# A minibinder along a strand edge of TolB

The binder covers a patch of the translocation protein TolB made of an exposed strand edge and the charged side chains around it. It is a 79-residue minibinder that approaches with a helix and a small sheet.

Target sequence: MPLEGSSQQLPAPPAGVQQRRLTHSRGVALQPRHWLRAAPDGSQIAFLMADAAEVIQLWTVSPNGGEPRQITRLSHSIQSAFSWHPDGQAIAFICDNSVMRCDVESGACQRLTRRTEEAPSGDAVVWSPDGTQIAYMREVNGWRQLFTVAAVTA

Starting binder sequence: GKNVYPLSFEHKGDRVIANIYTEEPLTLKRLRKVAKIARKKAKKEIEKIKKSGKKIKKPEISVEVHVGEEGPPQNTIEQ

The two are predicted to dock like this:
Amino acid sequence: MPLEGSSQQLPAPPAGVQQRRLTHSRGVALQPRHWLRAAPDGSQIAFLMADAAEVIQLWTVSPNGGEPRQITRLSHSIQSAFSWHPDGQAIAFICDNSVMRCDVESGACQRLTRRTEEAPSGDAVVWSPDGTQIAYMREVNGWRQLFTVAAVTA
Amino acid sequence: GKNVYPLSFEHKGDRVIANIYTEEPLTLKRLRKVAKIARKKAKKEIEKIKKSGKKIKKPEISVEVHVGEEGPPQNTIEQ
Repeated sequence: MPLEGSSQQLPAPPAGVQQRRLTHSRGVALQPRHWLRAAPDGSQIAFLMADAAEVIQLWTVSPNGGEPRQITRLSHSIQSAFSWHPDGQAIAFICDNSVMRCDVESGACQRLTRRTEEAPSGDAVVWSPDGTQIAYMREVNGWRQLFTVAAVTA
Repeated sequence: GKNVYPLSFEHKGDRVIANIYTEEPLTLKRLRKVAKIARKKAKKEIEKIKKSGKKIKKPEISVEVHVGEEGPPQNTIEQ
């Protein structure tokens, strides 16, 4: 059910604090580790939400309101938290047991690692500060190990 | 010089996936150009599916680039 159709009321904010509701759908993704992330310039908030086919996709919304925009149209649900590229034009995540990045403008996705039987860890996907690499983790012989993969920038 | 990338299509329900195969990751600028072309080709693929009598209610196009994988040789996209 949409939040606004709930009989439960949200507490009013303290005096002098403004509150704005940004979504009016059935809800954002319910897992805590799929939390929202602001773009580096603050112009957008990215979040995870299921589409009509119940596939968890990446969406954005302006913090100033307006309609959320679906970014990805993947065949498999996103499996992780996600990370904005430092320039705000791409987002990295785990999907279909691989490290992927999407172009926020077009929604096109790039699979940067091969698919594996076990997914990389969903807890850590991080861009390097210069935006050229993505760090991620996977288990090797029972131990979590850190890896990087190149993401080519212009 | 233009780059030539193998291209294949998958049809999963109402989703048509344009799969592009590259040896190295594309820059975002090139990805945007390739995605635009791939979406045009995917629209033509959807029309073929409709003409074949198969039902596709609300077609959605997805563009996925597969880095370091060999694709089928039948189709290409230039960028």

At the outset, Val63, Val65 and Val67 of the binder's third strand pair with the target's backbone at Cys109 and Arg111. The binder's helix lies over the target's Gln89, Asp103 and Glu105, while binder Arg15 reaches target Asp51, Arg73 and Leu74. All structures here are predictions, and each outcome is computed from the modelled interface rather than measured. Every trial is compared with the parent, the best design up to that point.

## The helix and the loop before it

Trial 1 is L28N, replacing a helix leucine that rests against the target's Gln89 and Asp103. Predicted engagement of the target intensifies, and this variant becomes the parent. Asn28 hydrogen-bonds to target Arg101, and binder Val67 picks up target Leu112. The binder gives up Leu26's backbone bond to Arg101 and Glu69's salt bridge to target Arg115. An amide probably suits these polar surroundings better than a hydrocarbon does.

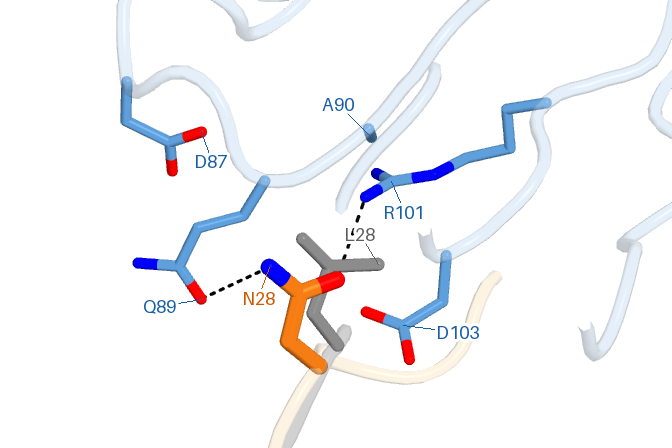
L28N near target Gln89, Arg101 and Asp103, with the old side chain gray, the new one orange and target residues blue. The close-ups each come from a single predicted structure, whose polar contacts are dashed; the text follows the consensus of the predictions, so the two can differ.

Trial 2, L31Y, changes a helix leucine nestled against target Asp103, Ala108 and Gln110. The computed verdict is strongly destabilizing for binding, and Leu31 stays. No reliable bound arrangement emerges, so there are no new contacts to inspect. Plausibly the ring is too large for the space between helix and target.

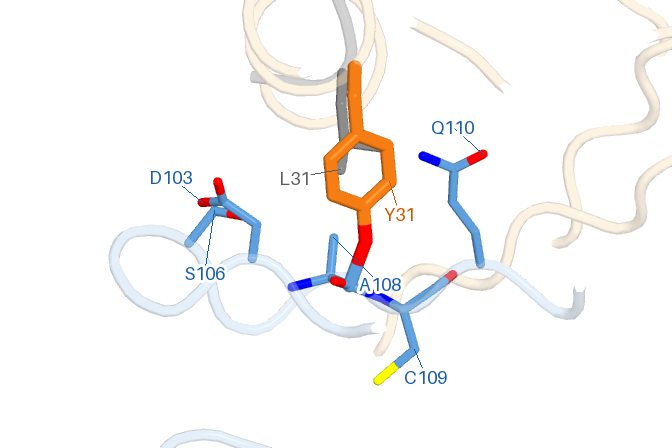
L31Y beside target Asp103, Ala108 and Gln110.

Trial 3, E24R, reverses the charge of a loop residue lying against target Thr153. Predicted binding is essentially unaltered, and the parent is kept. Arg24 only grazes Thr153, which suggests that this peripheral contact contributes little.

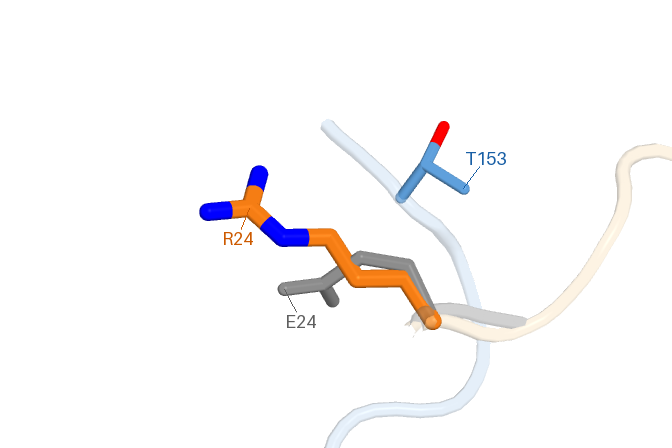
E24R beside target Thr153.

## The paired strand and the acidic patch

Trial 4 is V63Y. The binder's valine sits against target Ala108 and shares backbone hydrogen bonding with Cys109. With tyrosine, the binder is expected to hold the target less firmly, and the edit is dropped. Tyr63 keeps the valine's contacts, but binder Arg39 loses its hydrogen bond to the backbone of target Ser106. The ring may be nudging the neighbouring helix out of position.

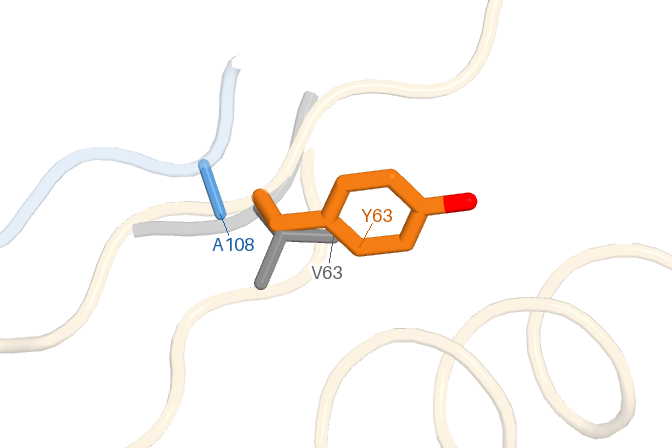
V63Y beside target Ala108.

Trial 5, R32K, alters a helix arginine that hydrogen-bonds to target Gln89 and forms salt bridges with Asp103 and Glu105. The edit appears to compromise predicted binding severely and is not kept. Lys32 retains everything but the Asp103 salt bridge. Its amine probably spans the acids less well than a broad guanidinium group, though so modest a change hardly explains the size of the loss.

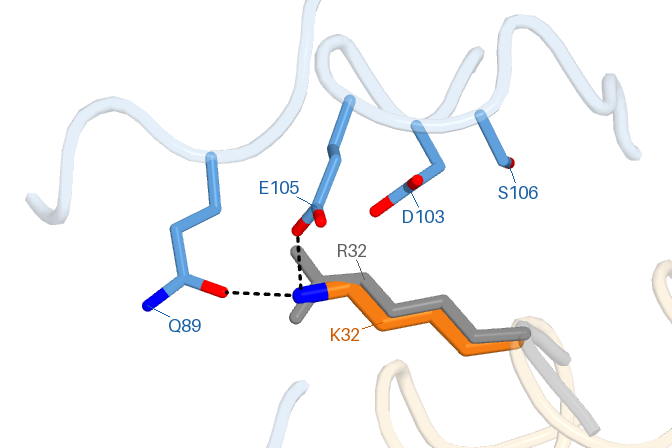
R32K among target Gln89, Asp103 and Glu105.

Trial 6 combines R32M, at the same arginine, with E69K, at a binder loop glutamate that just brushes target Arg111 and Arg114. The computed binding call is a large loss, so the parent stands. The complex cannot be modelled with confidence. Methionine offers the target's acids no charge, and lysine brings a positive charge toward its arginines, but this trial cannot separate those effects.

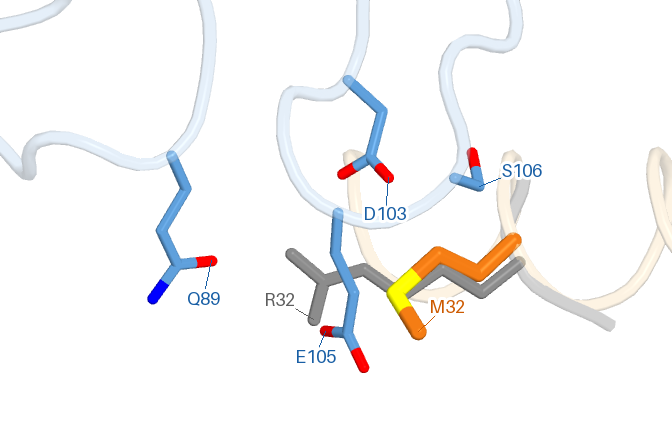
R32M near target Gln89, Asp103 and Glu105.

## The target's arginines and the binder's outer segments

Trial 7 makes E69K alone, replacing the glutamate at the fringe of target Arg111 and Arg114. Predicted engagement wanes, and Glu69 remains. Lys69 finds no lasting contact with the target. Even a loosely placed acid probably benefits from this basic neighbourhood, where lysine would be repelled. The loss is smaller than in trial 6, suggesting that R32M added to the damage there.

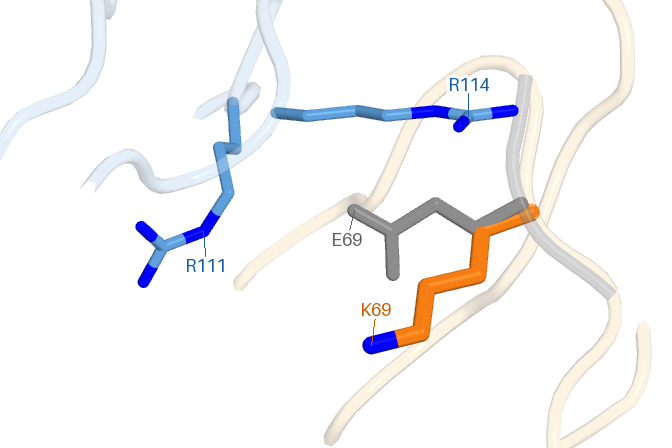
E69K near target Arg111 and Arg114.

Trial 8, L26T, changes a loop residue whose backbone hydrogen-bonds to target Gln110. In the prediction it proves strongly destabilizing for binding, and it is set aside. The model settles on no dependable complex. A backbone bond should be available to threonine too, so I suspect that leucine helps shape the loop and that a beta-branched residue does this poorly.

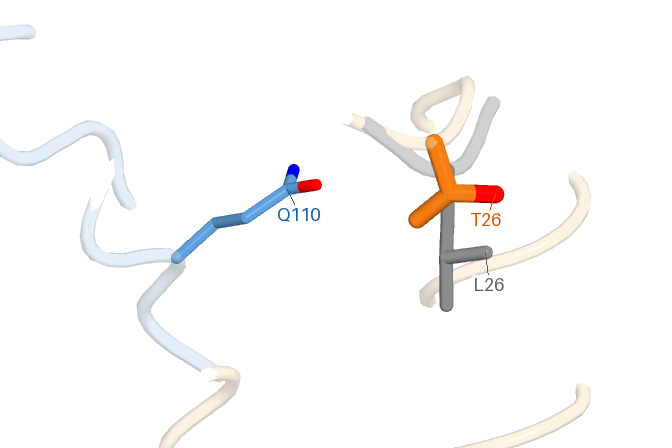
L26T beside target Gln110.

Trial 9 is E60K, at a third-strand glutamate lying against target Arg73. Modelled binding is reduced, and the parent is unchanged. Lys60 makes only glancing contact with Arg73, and binder Arg15 comes away from the side of target Leu74. Repulsion between like charges is the likely cause.

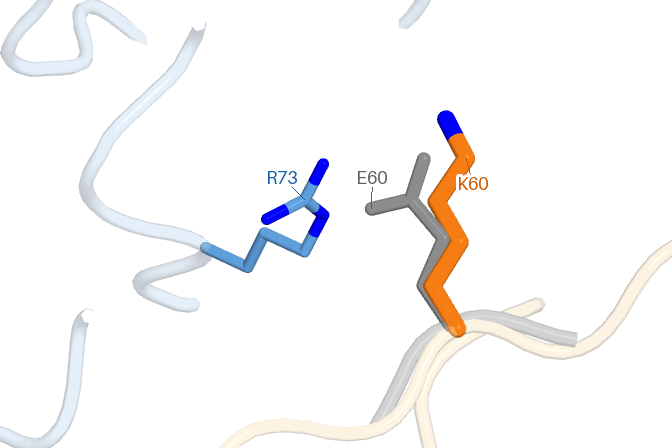
E60K beside target Arg73.

Trial 10, H66K, replaces a third-strand histidine that both hydrogen-bonds to target Arg111 and leans on it. The binder is predicted to hold the target about as firmly, and the edit is not adopted. Lys66 all but loses touch with Arg111. Apparently the histidine's contacts bring little net benefit.

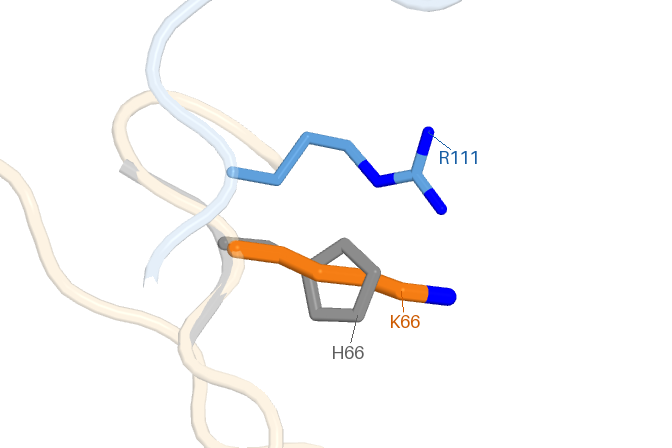
H66K beside target Arg111.

Trial 11 pairs R32H with H66Y, changing both the arginine that bridges target Asp103 and Glu105 and the histidine on target Arg111. The pair appears to compromise predicted binding and goes no further. His32 makes only a hydrogen bond to Asp103, while Tyr66 reproduces the histidine's contacts and binder Glu60 gains a salt bridge to target Arg73. The lost salt bridges at position 32 are a possible cause, but neither edit is tested alone.

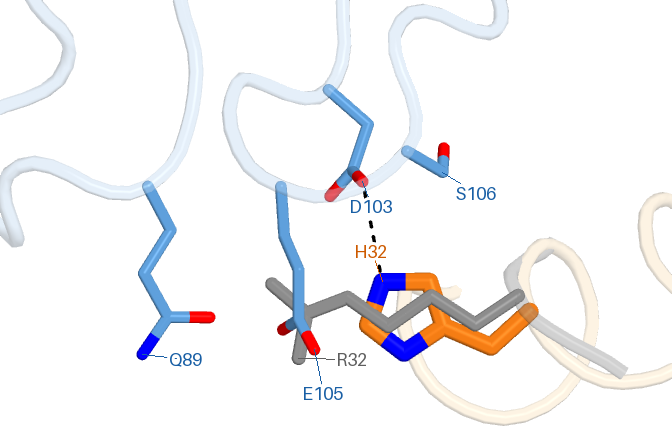
R32H near target Gln89, Asp103 and Glu105.

Trial 12, H66N, returns to the histidine that rests on and bonds to target Arg111. The computed binding call is a large gain, and this design becomes the parent. Asn66 keeps the hydrogen bond without pressing against the arginine, and close contact with target Arg73 passes from binder Ser62 to binder Arg15. A compact, neutral amide may make the bond with less crowding, although the contacts do not account for so large an effect.

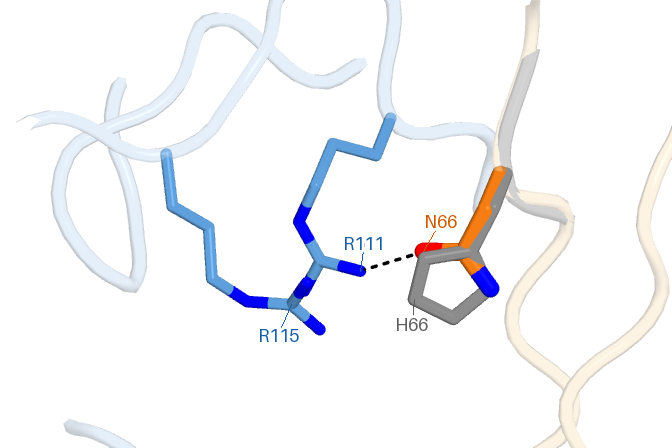
H66N near target Arg111 and Arg115.

Trial 13 makes T76H and Q79V in the binder's fourth strand, where neither original residue has a stable contact with the target. Predicted engagement intensifies, and both edits pass into the parent. The new side chains have no stable target contact either, so the contacts offer no explanation. An effect on the binder's own sheet is conceivable, and neither edit can be credited individually.

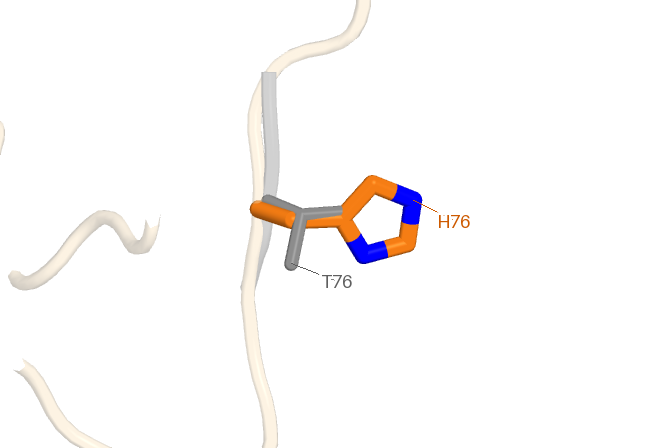
T76H, with no target residue close enough to be drawn.

## Around the target's Arg73 and Ala108

Trial 14 combines R15K and R32W. Binder Arg15 forms a salt bridge with target Asp51, bonds to the backbone of Arg73 and Leu74, and lies along these two and Ser75. Binder Arg32 still engages target Gln89, Asp103 and Glu105. The computed verdict is roughly neutral for binding, and the parent stands.

Lys15 keeps the salt bridge and packing but not the backbone bonds, and Trp32 has no persistent target contact. Binder Asn28 gains a hydrogen bond to target Gln89, while binder Ser62 loses its bond to the Arg73 backbone. Given the earlier results at position 32, the contacts explain this tolerance poorly. Arg32 is evidently dispensable in at least one modelled setting.

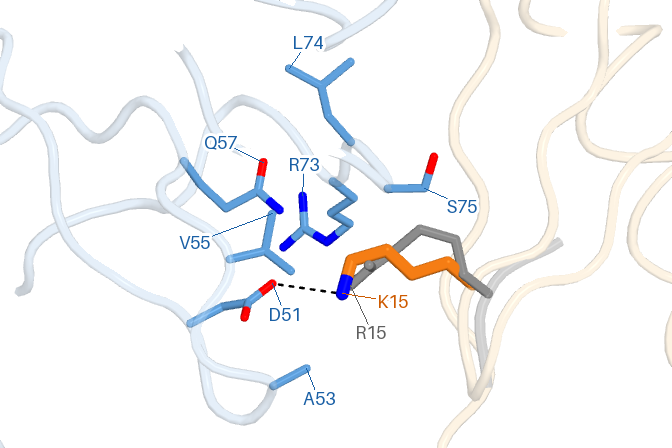
R15K near target Asp51, Arg73, Leu74 and Ser75.

Trial 15, S62V, replaces the serine that hydrogen-bonds to the backbone of target Arg73. Predicted binding is reduced, so Ser62 stays. Val62 merely rests against Arg73. Binder Arg15 loses both its bond and its packing with that residue, and binder Leu31 parts from target Asp103. Since trial 14 tolerates losing the serine's bond, valine's branched bulk may matter more than the missing hydroxyl.

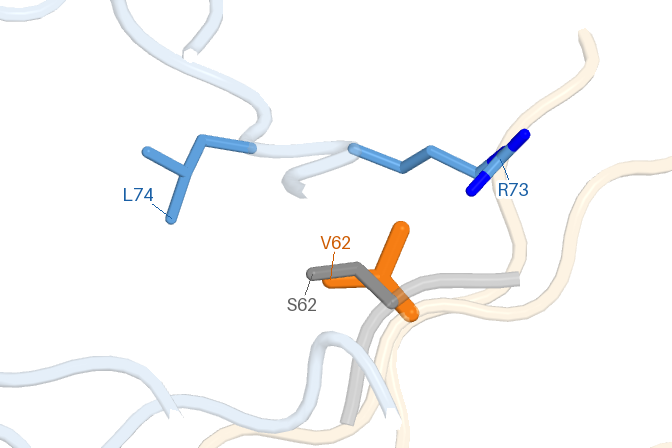
S62V beside target Arg73 and Leu74.

Trial 16 joins L26I, where the binder's backbone bonds to target Gln110, with V63F, at the valine that meets target Ala108 and Cys109. The binder is expected to hold the target far less firmly, and both edits are discarded. Each position keeps its contacts, and binder Asn28 adds bonds to target Asp103 and the Gln89 backbone. However, binder Arg15, Leu31 and Arg39 lose contacts with target Arg73, Asp103 and Ser106, respectively. Either branching at 26 or a ring at 63 could be responsible, and both may contribute.

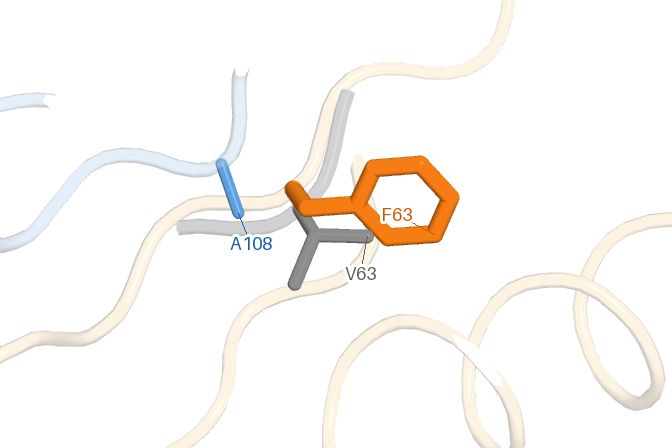
V63F beside target Ala108.

Trial 17 makes V63Y on the current parent, whose valine still touches target Ala108 and pairs with Cys109. The edit appears to compromise predicted binding and is not retained. Tyr63 preserves those contacts and binder Ser62 settles against target Arg73, but binder Leu31 leaves target Asp103 and binder Glu60 loses its Arg73 salt bridge. The bond from binder Arg39 to target Ser106 disappears, as in every variant with a ring at 63, which points to a displaced helix.

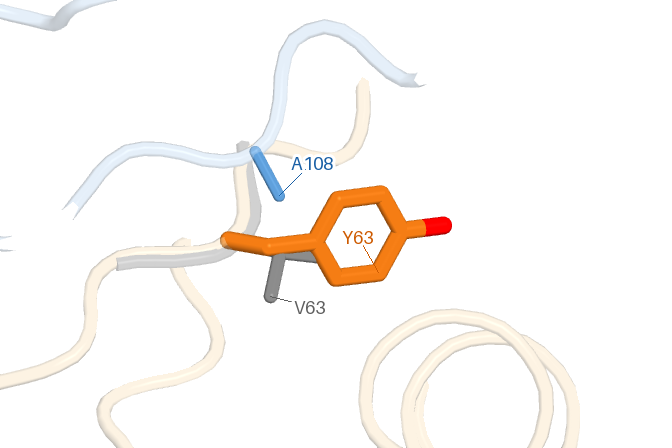
V63Y beside target Ala108.

## The whole interface

The best design overall comes from trial 13 and carries L28N, H66N, T76H and Q79V. Its interface is modelled with confidence, and its predicted binding is far better than that of the starting design.

Final binder sequence: GKNVYPLSFEHKGDRVIANIYTEEPLTNKRLRKVAKIARKKAKKEIEKIKKSGKKIKKPEISVEVNVGEEGPPQNHIEV

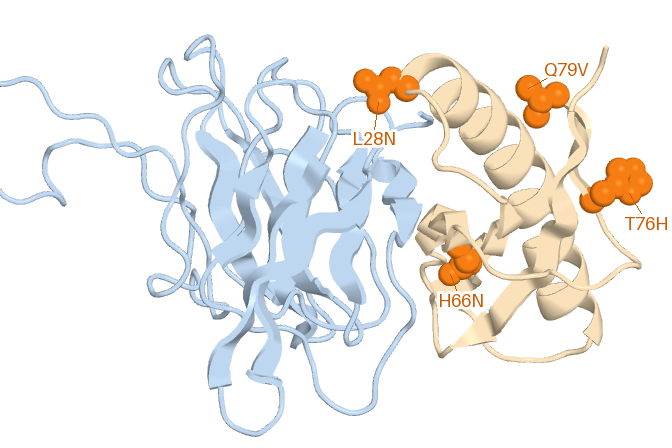
The final complex, with the target pale blue, the binder pale orange and side chains that differ from the start as orange spheres.

## What TolB wants from a binder

The predictions favor a binder strand paired with the target's Cys109 and Arg111 through positions 63, 65 and 67, with compact side chains beside it. Valine at 63 and leucine at 31 suit the surface around target Ala108. Small polar residues are preferred at the flanks: Asn28 for target Arg101, Asn66 for target Arg111 and Ser62 for the target's Arg73 backbone. Leucine remains the choice at 26, and His76 with Val79 helps as a pair for reasons that are unclear.

The models also favor complementary charge. Binder Glu60 faces target Arg73, and binder Glu69 faces target Arg114 and Arg115, with the Arg115 salt bridge present again in the final design. A basic residue at binder position 15 meets target Asp51. Arginine at 32 is the best-supported partner for target Asp103 and Glu105, though tryptophan is tolerated there alongside R15K.

The predictions argue against aromatic rings at binder positions 31 and 63, threonine at 26, valine at 62, and lysine at 32, 60 or 69.